Mutating a minibinder against nitrogen regulatory protein P-II

The target is a bacterial P-II protein, a signalling protein that helps regulate nitrogen metabolism. Its site spans a β-sheet with exposed hydrophobic side chains and the adjoining loops. The binder has 79 residues, folded into a helix and four strands. All structures and binding outcomes here are computational estimates, and none has been measured.

Target sequence: MKNEKKLKMVITIVTTEKTEEVIQALRREGVDGWSITRGRGTSLQSYKELWGMRIEPEKELILTLVPEEMAQKVMNAAVAAGELEKPGNGLSLIIDVENATGKIFG

Starting binder, the first working design: MSLEEVAKRKARDIVEDLEAQAERLGADSLRFEVTLEKEGDEYVIRFTFEGVSNVVTLTVRVFRDEDGNVELEFEVELS

Predicted starting complex, target first:
């Protein structure tokens, strides 16, 4: 199975205060690349309904691809480092991503 | 620079980062859908990932605040 990897993506949204700790935790698990973007909002039911305005604490969106066997450890590390079980700190989840062989360009 | 061009660039940057990560992991390519739509005065980027038991949509809204600064807002949806 060494040449046919199943990939997962770990999506993490975390408070700006905890972002450094999350990144360090990902690096300790062997992750050496990510997409990181600063923004707001963290959930399906964001705070925008409460105020009618776009007022929410700043968050970082972190997208990390990992081999399937790493995904749970990476997500657990992000949850711990970001203290994501605390309300308002963010979220992390694992999703499937398809990869393809023989990409066609057109 | 227009808001549409900013939104297109953000979408492309994210896709490029994901593809670079995939390349480092030995994958040929990633498969997911990306759309960009105008909704009122905002541009909305949607990344759709199809999983085994659900579909995950990552939504990035791109808009200007009252000072003219570009802002981003994230939502994650499971369906």

Step 1 is p.Gln21Met/p.Glu73Tyr. On the binder's helix, Gln21 lies against target Gly33, Trp34 and Leu65 and hydrogen-bonds to the backbone, while Glu73, on the fourth strand, grazes target Arg40 and Ser46. The pair is predicted to strengthen binding and is carried forward. Met21 gives up the hydrogen bonds but adds target Thr64, and Tyr73 rests on target Arg40 and Gly41. Better packing at either position could be responsible.

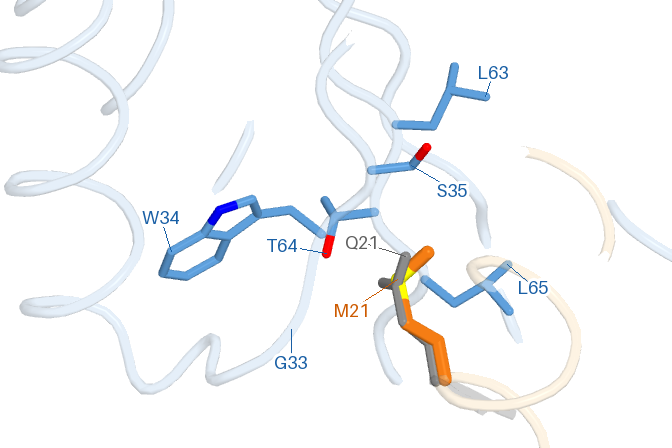
p.Gln21Met beside target Gly33, Trp34, Thr64 and Leu65, with the old side chain gray, the new one orange and target residues blue. The close-ups each come from a single predicted structure, whose polar contacts are dashed; the description keeps to bonds found in a majority of the models.

Step 2 is p.Ala22Leu/p.Glu71Ser. Helix residue Ala22 just reaches target Leu65, and fourth-strand Glu71 forms a salt bridge with target Arg40. For this variant, the modelled interface binds worse. Leu22 meets Leu65 more fully, but the salt bridge goes, as do backbone bonds to target Ala100 and Asp96. Those losses may outweigh the added packing.

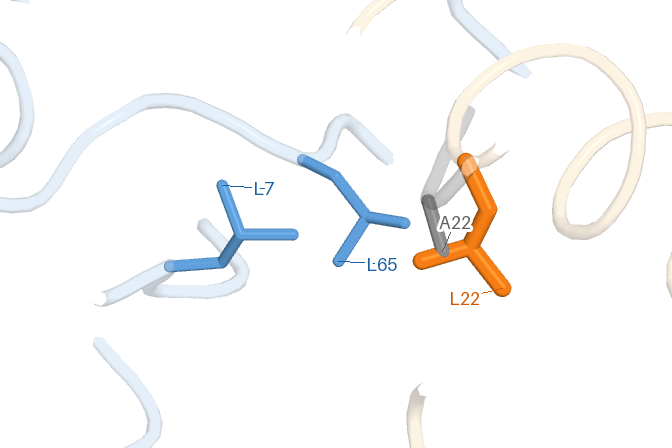
p.Ala22Leu near target Leu7 and Leu65.

Step 3 is p.Ile14Ala/p.Asp28Lys/p.Tyr73Ile/p.Val76Ala. Helix residue Ile14 brushes target Ser35, Thr37 and Leu63, and loop residue Asp28 brushes Ala100 and Thr101. Tyr73 covers target Arg40 and Gly41, and its strand neighbour Val76 meets Leu44 and Leu93. What follows for predicted binding is severe impairment. No reliable complex emerges, so shrinking several nonpolar side chains together is only a possible cause.

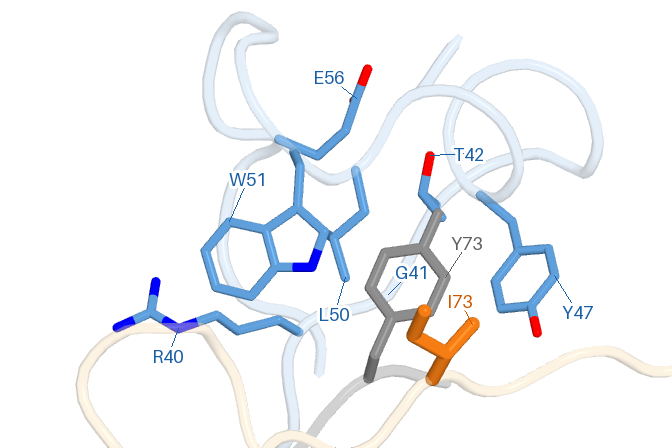
p.Tyr73Ile near target Arg40, Gly41 and Thr42.

Step 4 is p.Ile14Tyr/p.Ser29Ile/p.Glu71Val/p.Tyr73Asp. Ile14 makes light contact, loop residue Ser29 shares a backbone bond with target Ala100, and Glu71 and Tyr73 both engage target Arg40. Honestly, the mutant looks like a large setback in the prediction. Tyr14 hydrogen-bonds to target Thr37, and Ile29 touches Asn99 and Ala100, though without the backbone bond. Val71 cannot form a salt bridge and Asp73 hardly reaches Arg40, so a loosened hold on that target loop plausibly contributes.

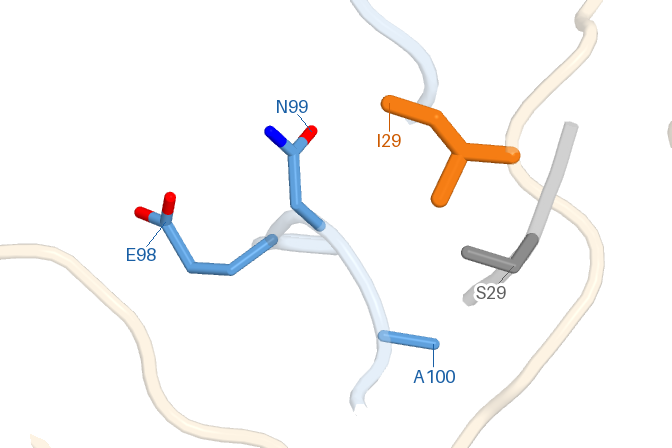
p.Ser29Ile beside target Glu98, Asn99 and Ala100.

Step 5 is p.Leu25Met/p.Glu66Ala/p.Leu72Ile/p.Phe74Ala. Helix residue Leu25 nestles among target Leu7, Leu65, Val66 and Pro67, while loop residue Glu66 has no lasting contact. On the fourth strand, Leu72 and Phe74 pair with the backbone of target Arg40, and Phe74 covers Thr37 to Gly39, Glu60 and Leu61. Once evaluated, this binder is expected to bind far more weakly than the working design. It cannot be placed with confidence. Removing the Phe74 ring is a likely contributor, though it is not isolated.

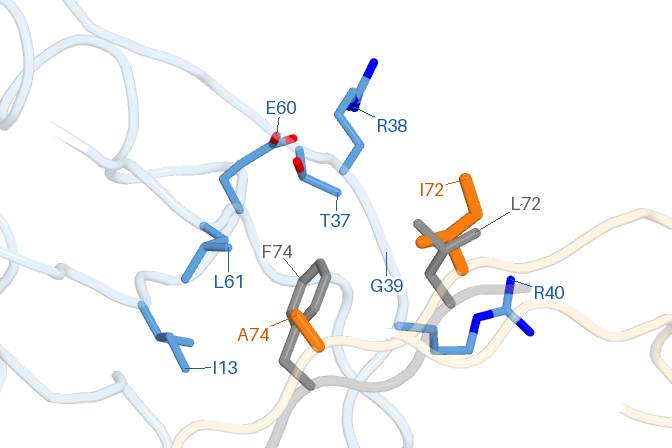
p.Phe74Ala/p.Leu72Ile near target Thr37, Gly39, Arg40 and Leu61.

Step 6 is p.Arg24Gln/p.Leu30Trp/p.Phe74Tyr/p.Glu75Lys. Helix residue Arg24 forms a salt bridge with target Asp32, and loop residue Leu30 touches target Leu65. Phe74 lies over target Thr37 and Leu61, and Glu75 skims Ser43 and Tyr47. The set is predicted to weaken binding. Trp30 spreads to target Met9, Val97 and Asn99, Tyr74 adds backbone hydrogen bonds, and Lys75 stays peripheral. The salt bridge is lost, along with the bond from binder Ser29 to target Ala100. The bulkier rings may shift the fit despite their extra contacts.

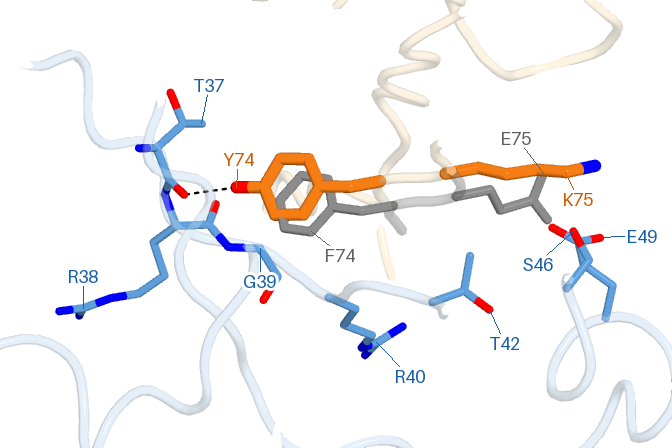
p.Phe74Tyr/p.Glu75Lys near target Thr37, Arg38, Gly39, Arg40 and Thr42.

Step 7 is p.Ile14Val/p.Tyr73Ile. Ile14 grazes target Ser35, Thr37 and Leu63, and Tyr73 lies on target Arg40 and Gly41. This variant's computed interface binds worse. Val14 keeps the same faint contacts, whereas Ile73 leaves its partners for target Tyr47. A flat ring probably suits the Arg40 loop better than a branched side chain does.

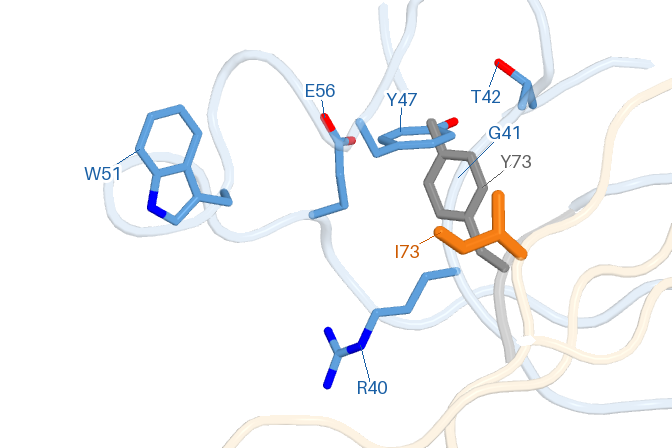
p.Tyr73Ile among target Arg40, Gly41 and Tyr47.

Step 8 is p.Asp28Glu/p.Arg31Lys, in the loop after the binder's helix. Asp28 skims target Ala100 and Thr101, while Arg31 holds target Glu98 by a backbone bond and a salt bridge. The result for predicted binding is no net effect, and the working design stays. Glu28 reaches target Thr101 and the Gly102 backbone, and Lys31 keeps both links to Glu98. Both mutations preserve charge, which may explain the tolerance.

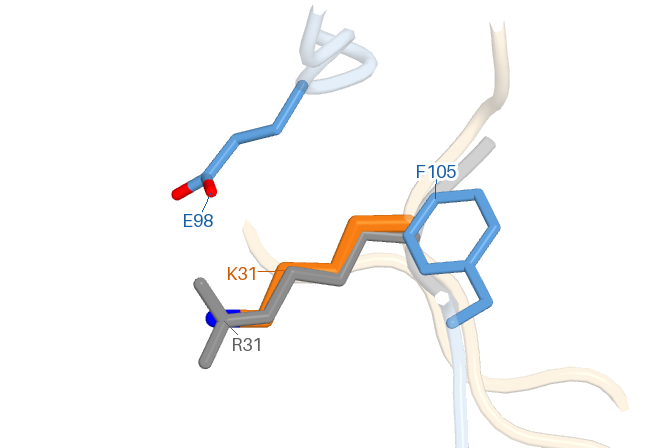
p.Arg31Lys near target Glu98 and Phe105.

Step 9 is p.Glu19Asp/p.Ala27Val/p.Leu30Ile/p.Arg31Lys. Helix residue Glu19 has no stable partner. In the binder's loop, Ala27 touches target Asn99, Leu30 touches Leu65, and Arg31 pairs with Glu98. Honestly, this mutant looks like a predicted improvement, and it becomes the working design. Asp19 remains free, Val27 adds target Leu7, Ile30 adds Val97, and binder Leu78 now meets target Leu93. Salt bridges to target Glu98 and Asp32 disappear, so hydrophobic packing is the likelier source of the gain.

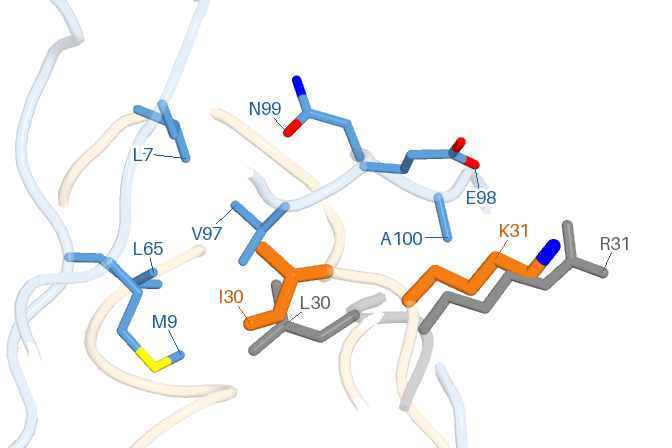
p.Leu30Ile/p.Arg31Lys near target Leu65, Val97 and Glu98.

Step 10 is p.Phe74His. Binder Phe74 now spans target Ile13, Thr37 to Gly41, Glu60 and Leu61. On evaluation, this binder is predicted to bind more weakly than the working design. His74 hydrogen-bonds to the backbone of target Thr37 and Gly39 but covers less surface, losing Ile13 among others. This single mutation suggests that the pocket prefers a nonpolar ring, consistent with the earlier alanine and tyrosine variants.

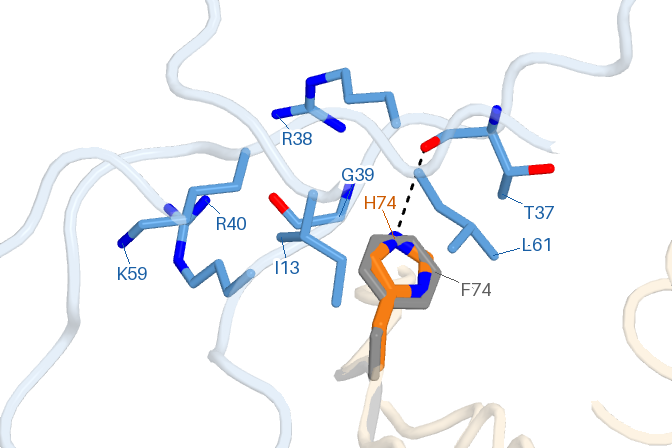
p.Phe74His among target Ile13, Thr37, Gly39 and Leu61.

Step 11 is p.Phe49Met/p.Leu78Arg. Phe49, on the binder's second strand, covers target Met9 and Ile95, and Leu78, near its C-terminus, touches target Leu93. These mutations are expected to weaken binding. Met49 retains only Ile95, and Arg78 trades Leu93 for a hydrogen bond to the target's Ile94 backbone. Both uncover hydrophobic sheet surface, which probably accounts for the decline.

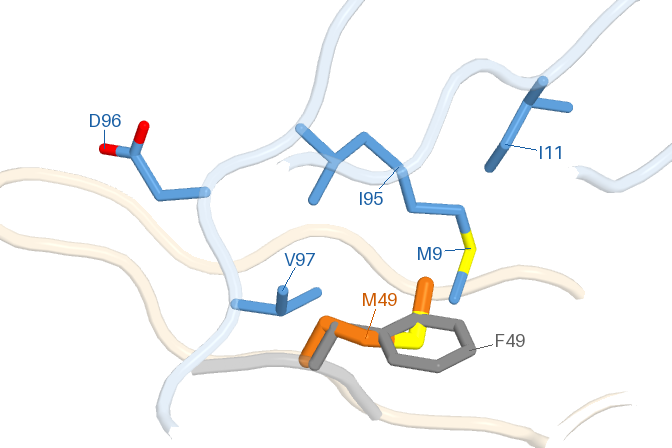
p.Phe49Met near target Met9, Ile11 and Ile95.

Step 12 is p.Met21Glu/p.Asp28Lys/p.Lys31Glu/p.Val70Leu. Met21 sits against target Gly33, Trp34, Thr64 and Leu65. Asp28 brushes target Ala100 to Gly102, Lys31 pairs with target Glu98, and fourth-strand Val70 makes no sustained contact. For this variant, the predicted interface binds worse. Glu21 keeps its neighbours and adds backbone hydrogen bonds, Glu31 keeps its backbone pairing, and neither Lys28 nor Leu70 finds a partner. Burying a charge at 21, or placing an acid beside target Glu98, may be the cost.

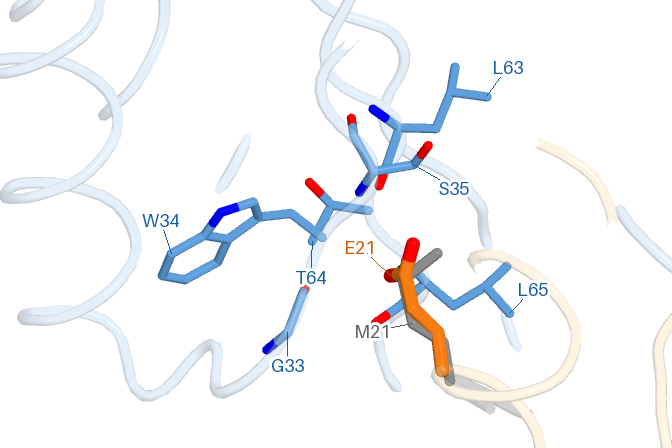
p.Met21Glu beside target Trp34, Ser35, Thr64 and Leu65.

Step 13 is p.Ala22Trp/p.Glu50Lys/p.Glu77His/p.Leu78Ser. Ala22 grazes target Leu65, and second-strand Glu50 grazes target Glu98. Glu77 has no regular partner, and Leu78 touches target Leu93. What follows for modelled binding is impairment. Trp22 leans on Leu65, Lys50 and His77 make only glancing contacts, and Ser78 lets go of the target. As in step 11, losing the leucine is a plausible cause.

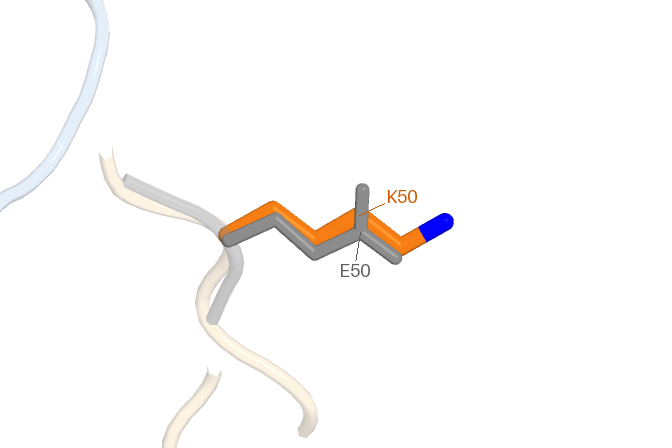
p.Glu50Lys, with no target residue close enough to be drawn.

Step 14 is p.Ala22His/p.Tyr73Asn. Ala22 lies at the edge of target Leu65, and Tyr73 now covers target Arg40, Gly41, Thr42 and Trp51. Honestly, the computed mutant looks like a long way backward. His22 gains nothing, Asn73 only skims the loop, and binder Phe74 loses its backbone bond to target Arg40. The ring at 73 may help hold the strand in place, although His22 could share responsibility.

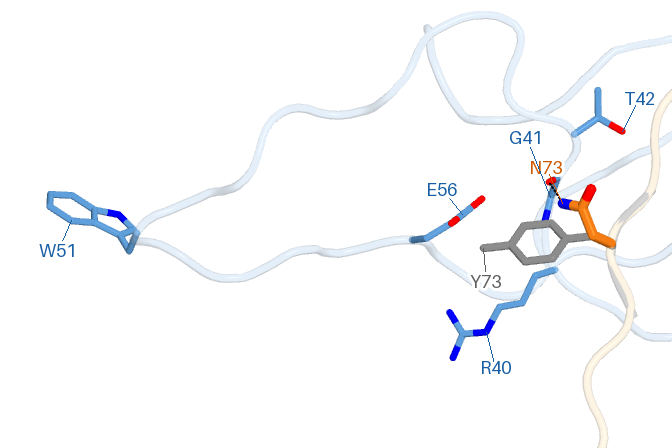
p.Tyr73Asn near target Arg40, Gly41, Thr42 and Trp51.

Step 15 is p.Val76Ile. Binder Val76 touches target Leu44 and Leu93. When evaluated, this binder is predicted to bind more strongly than the working design, and replaces it. Ile76 keeps Leu93 and reaches target Ile13 in place of Leu44. The extra methylene group probably fills this hydrophobic patch of the sheet more completely.

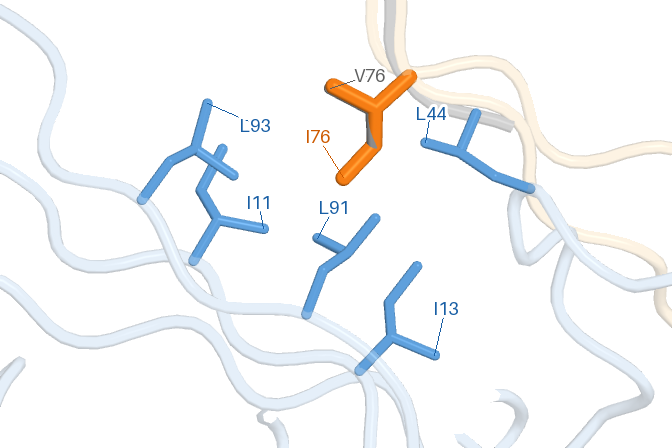
p.Val76Ile among target Ile13, Leu44 and Leu93.

Step 16 is p.Phe32Met/p.Leu72Phe. Phe32, on the binder's first strand, touches target Ile104, and Leu72 pairs with the backbone of target Arg40. The mutations strengthen predicted binding and are both kept. Met32 stays on Ile104, while Phe72 keeps the pairing and adds target Thr37. Binder Lys10 gains a hydrogen bond to Thr37 and Leu18 gains target Met9 and Leu65, though Ile76 leaves target Leu93. The new ring may help seat the helix, but Met32 could also contribute.

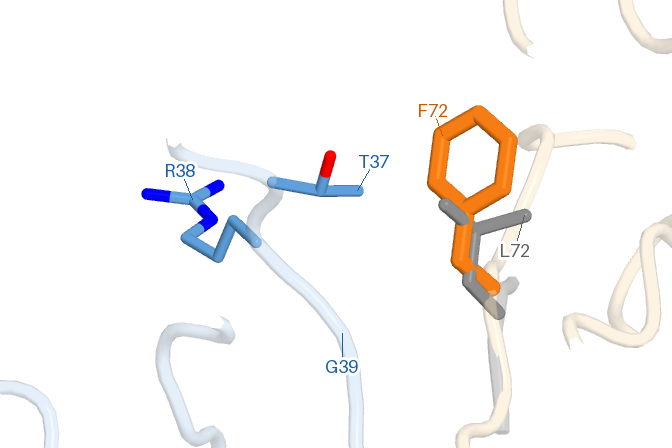
p.Leu72Phe beside target Thr37, Arg38 and Gly39.

Step 17 is p.Val52Asn. Val52, in a binder loop, lightly touches target Lys6, Asp96 and Glu98. For this variant, the modelled interface binds no differently, so it is not adopted. Asn52 bonds to target Asp96 through its own backbone, suggesting that the side chain matters little here.

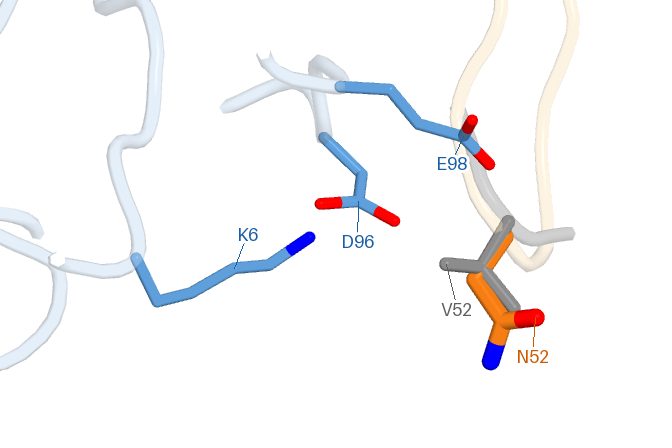
p.Val52Asn near target Lys6, Asp96 and Glu98.

Step 18 is p.Val52Leu/p.Tyr73Phe. Val52 has the same light contacts, and Tyr73 lies against target Arg40, Gly41 and Met53. For predicted binding there is no net effect, and the working design stands. Leu52 makes the same backbone bond to target Asp96, and Phe73 keeps only Arg40. The ring at 73 seems to matter more than its hydroxyl.

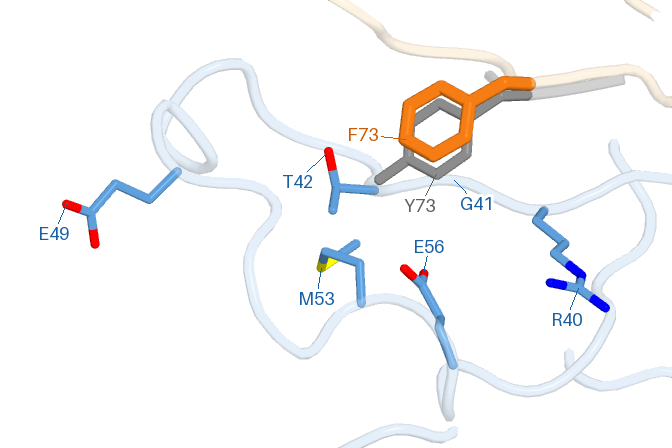
p.Tyr73Phe near target Arg40, Gly41 and Met53.

The best design overall comes from step 16 and carries p.Glu19Asp/p.Gln21Met/p.Ala27Val/p.Leu30Ile/p.Arg31Lys/p.Phe32Met/p.Leu72Phe/p.Glu73Tyr/p.Val76Ile. It is predicted to bind far better than the start, with a confidently modelled interface.

Final binder: MSLEEVAKRKARDIVEDLDAMAERLGVDSIKMEVTLEKEGDEYVIRFTFEGVSNVVTLTVRVFRDEDGNVEFYFEIELS

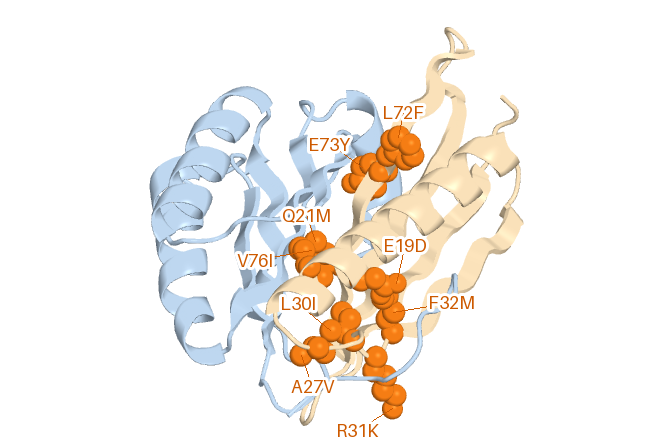
The final complex, with the target pale blue, the binder pale orange and side chains that differ from the start as orange spheres.

The predictions favor a binder whose fourth strand pairs with the backbone of target Arg40 and carries aromatic rings beside it: phenylalanine at 72 and 74, and tyrosine or phenylalanine at 73. Glu71 supplies a salt bridge to that arginine, and Ile76 reaches target Ile13. Across the target's sheet, the favored designs have nonpolar side chains at binder positions 18, 21, 25, 27, 30 and 49, covering target Leu7, Met9, Leu65, Ile95 and Val97. They also keep Leu78, and backbone bonds from binder positions 29 and 31 to target Ala100 and Glu98. Position 52 is tolerant.

The predictions disfavor histidine at 74. Less certainly, since these mutations come in groups, they disfavor alanine or tyrosine at 74, non-aromatic residues at 73, larger residues at 22, glutamate at 21, methionine at 49, loss of the acid at 71, and polar residues at 78. On this target, extra hydrogen bonds seldom appear to repay lost hydrophobic packing.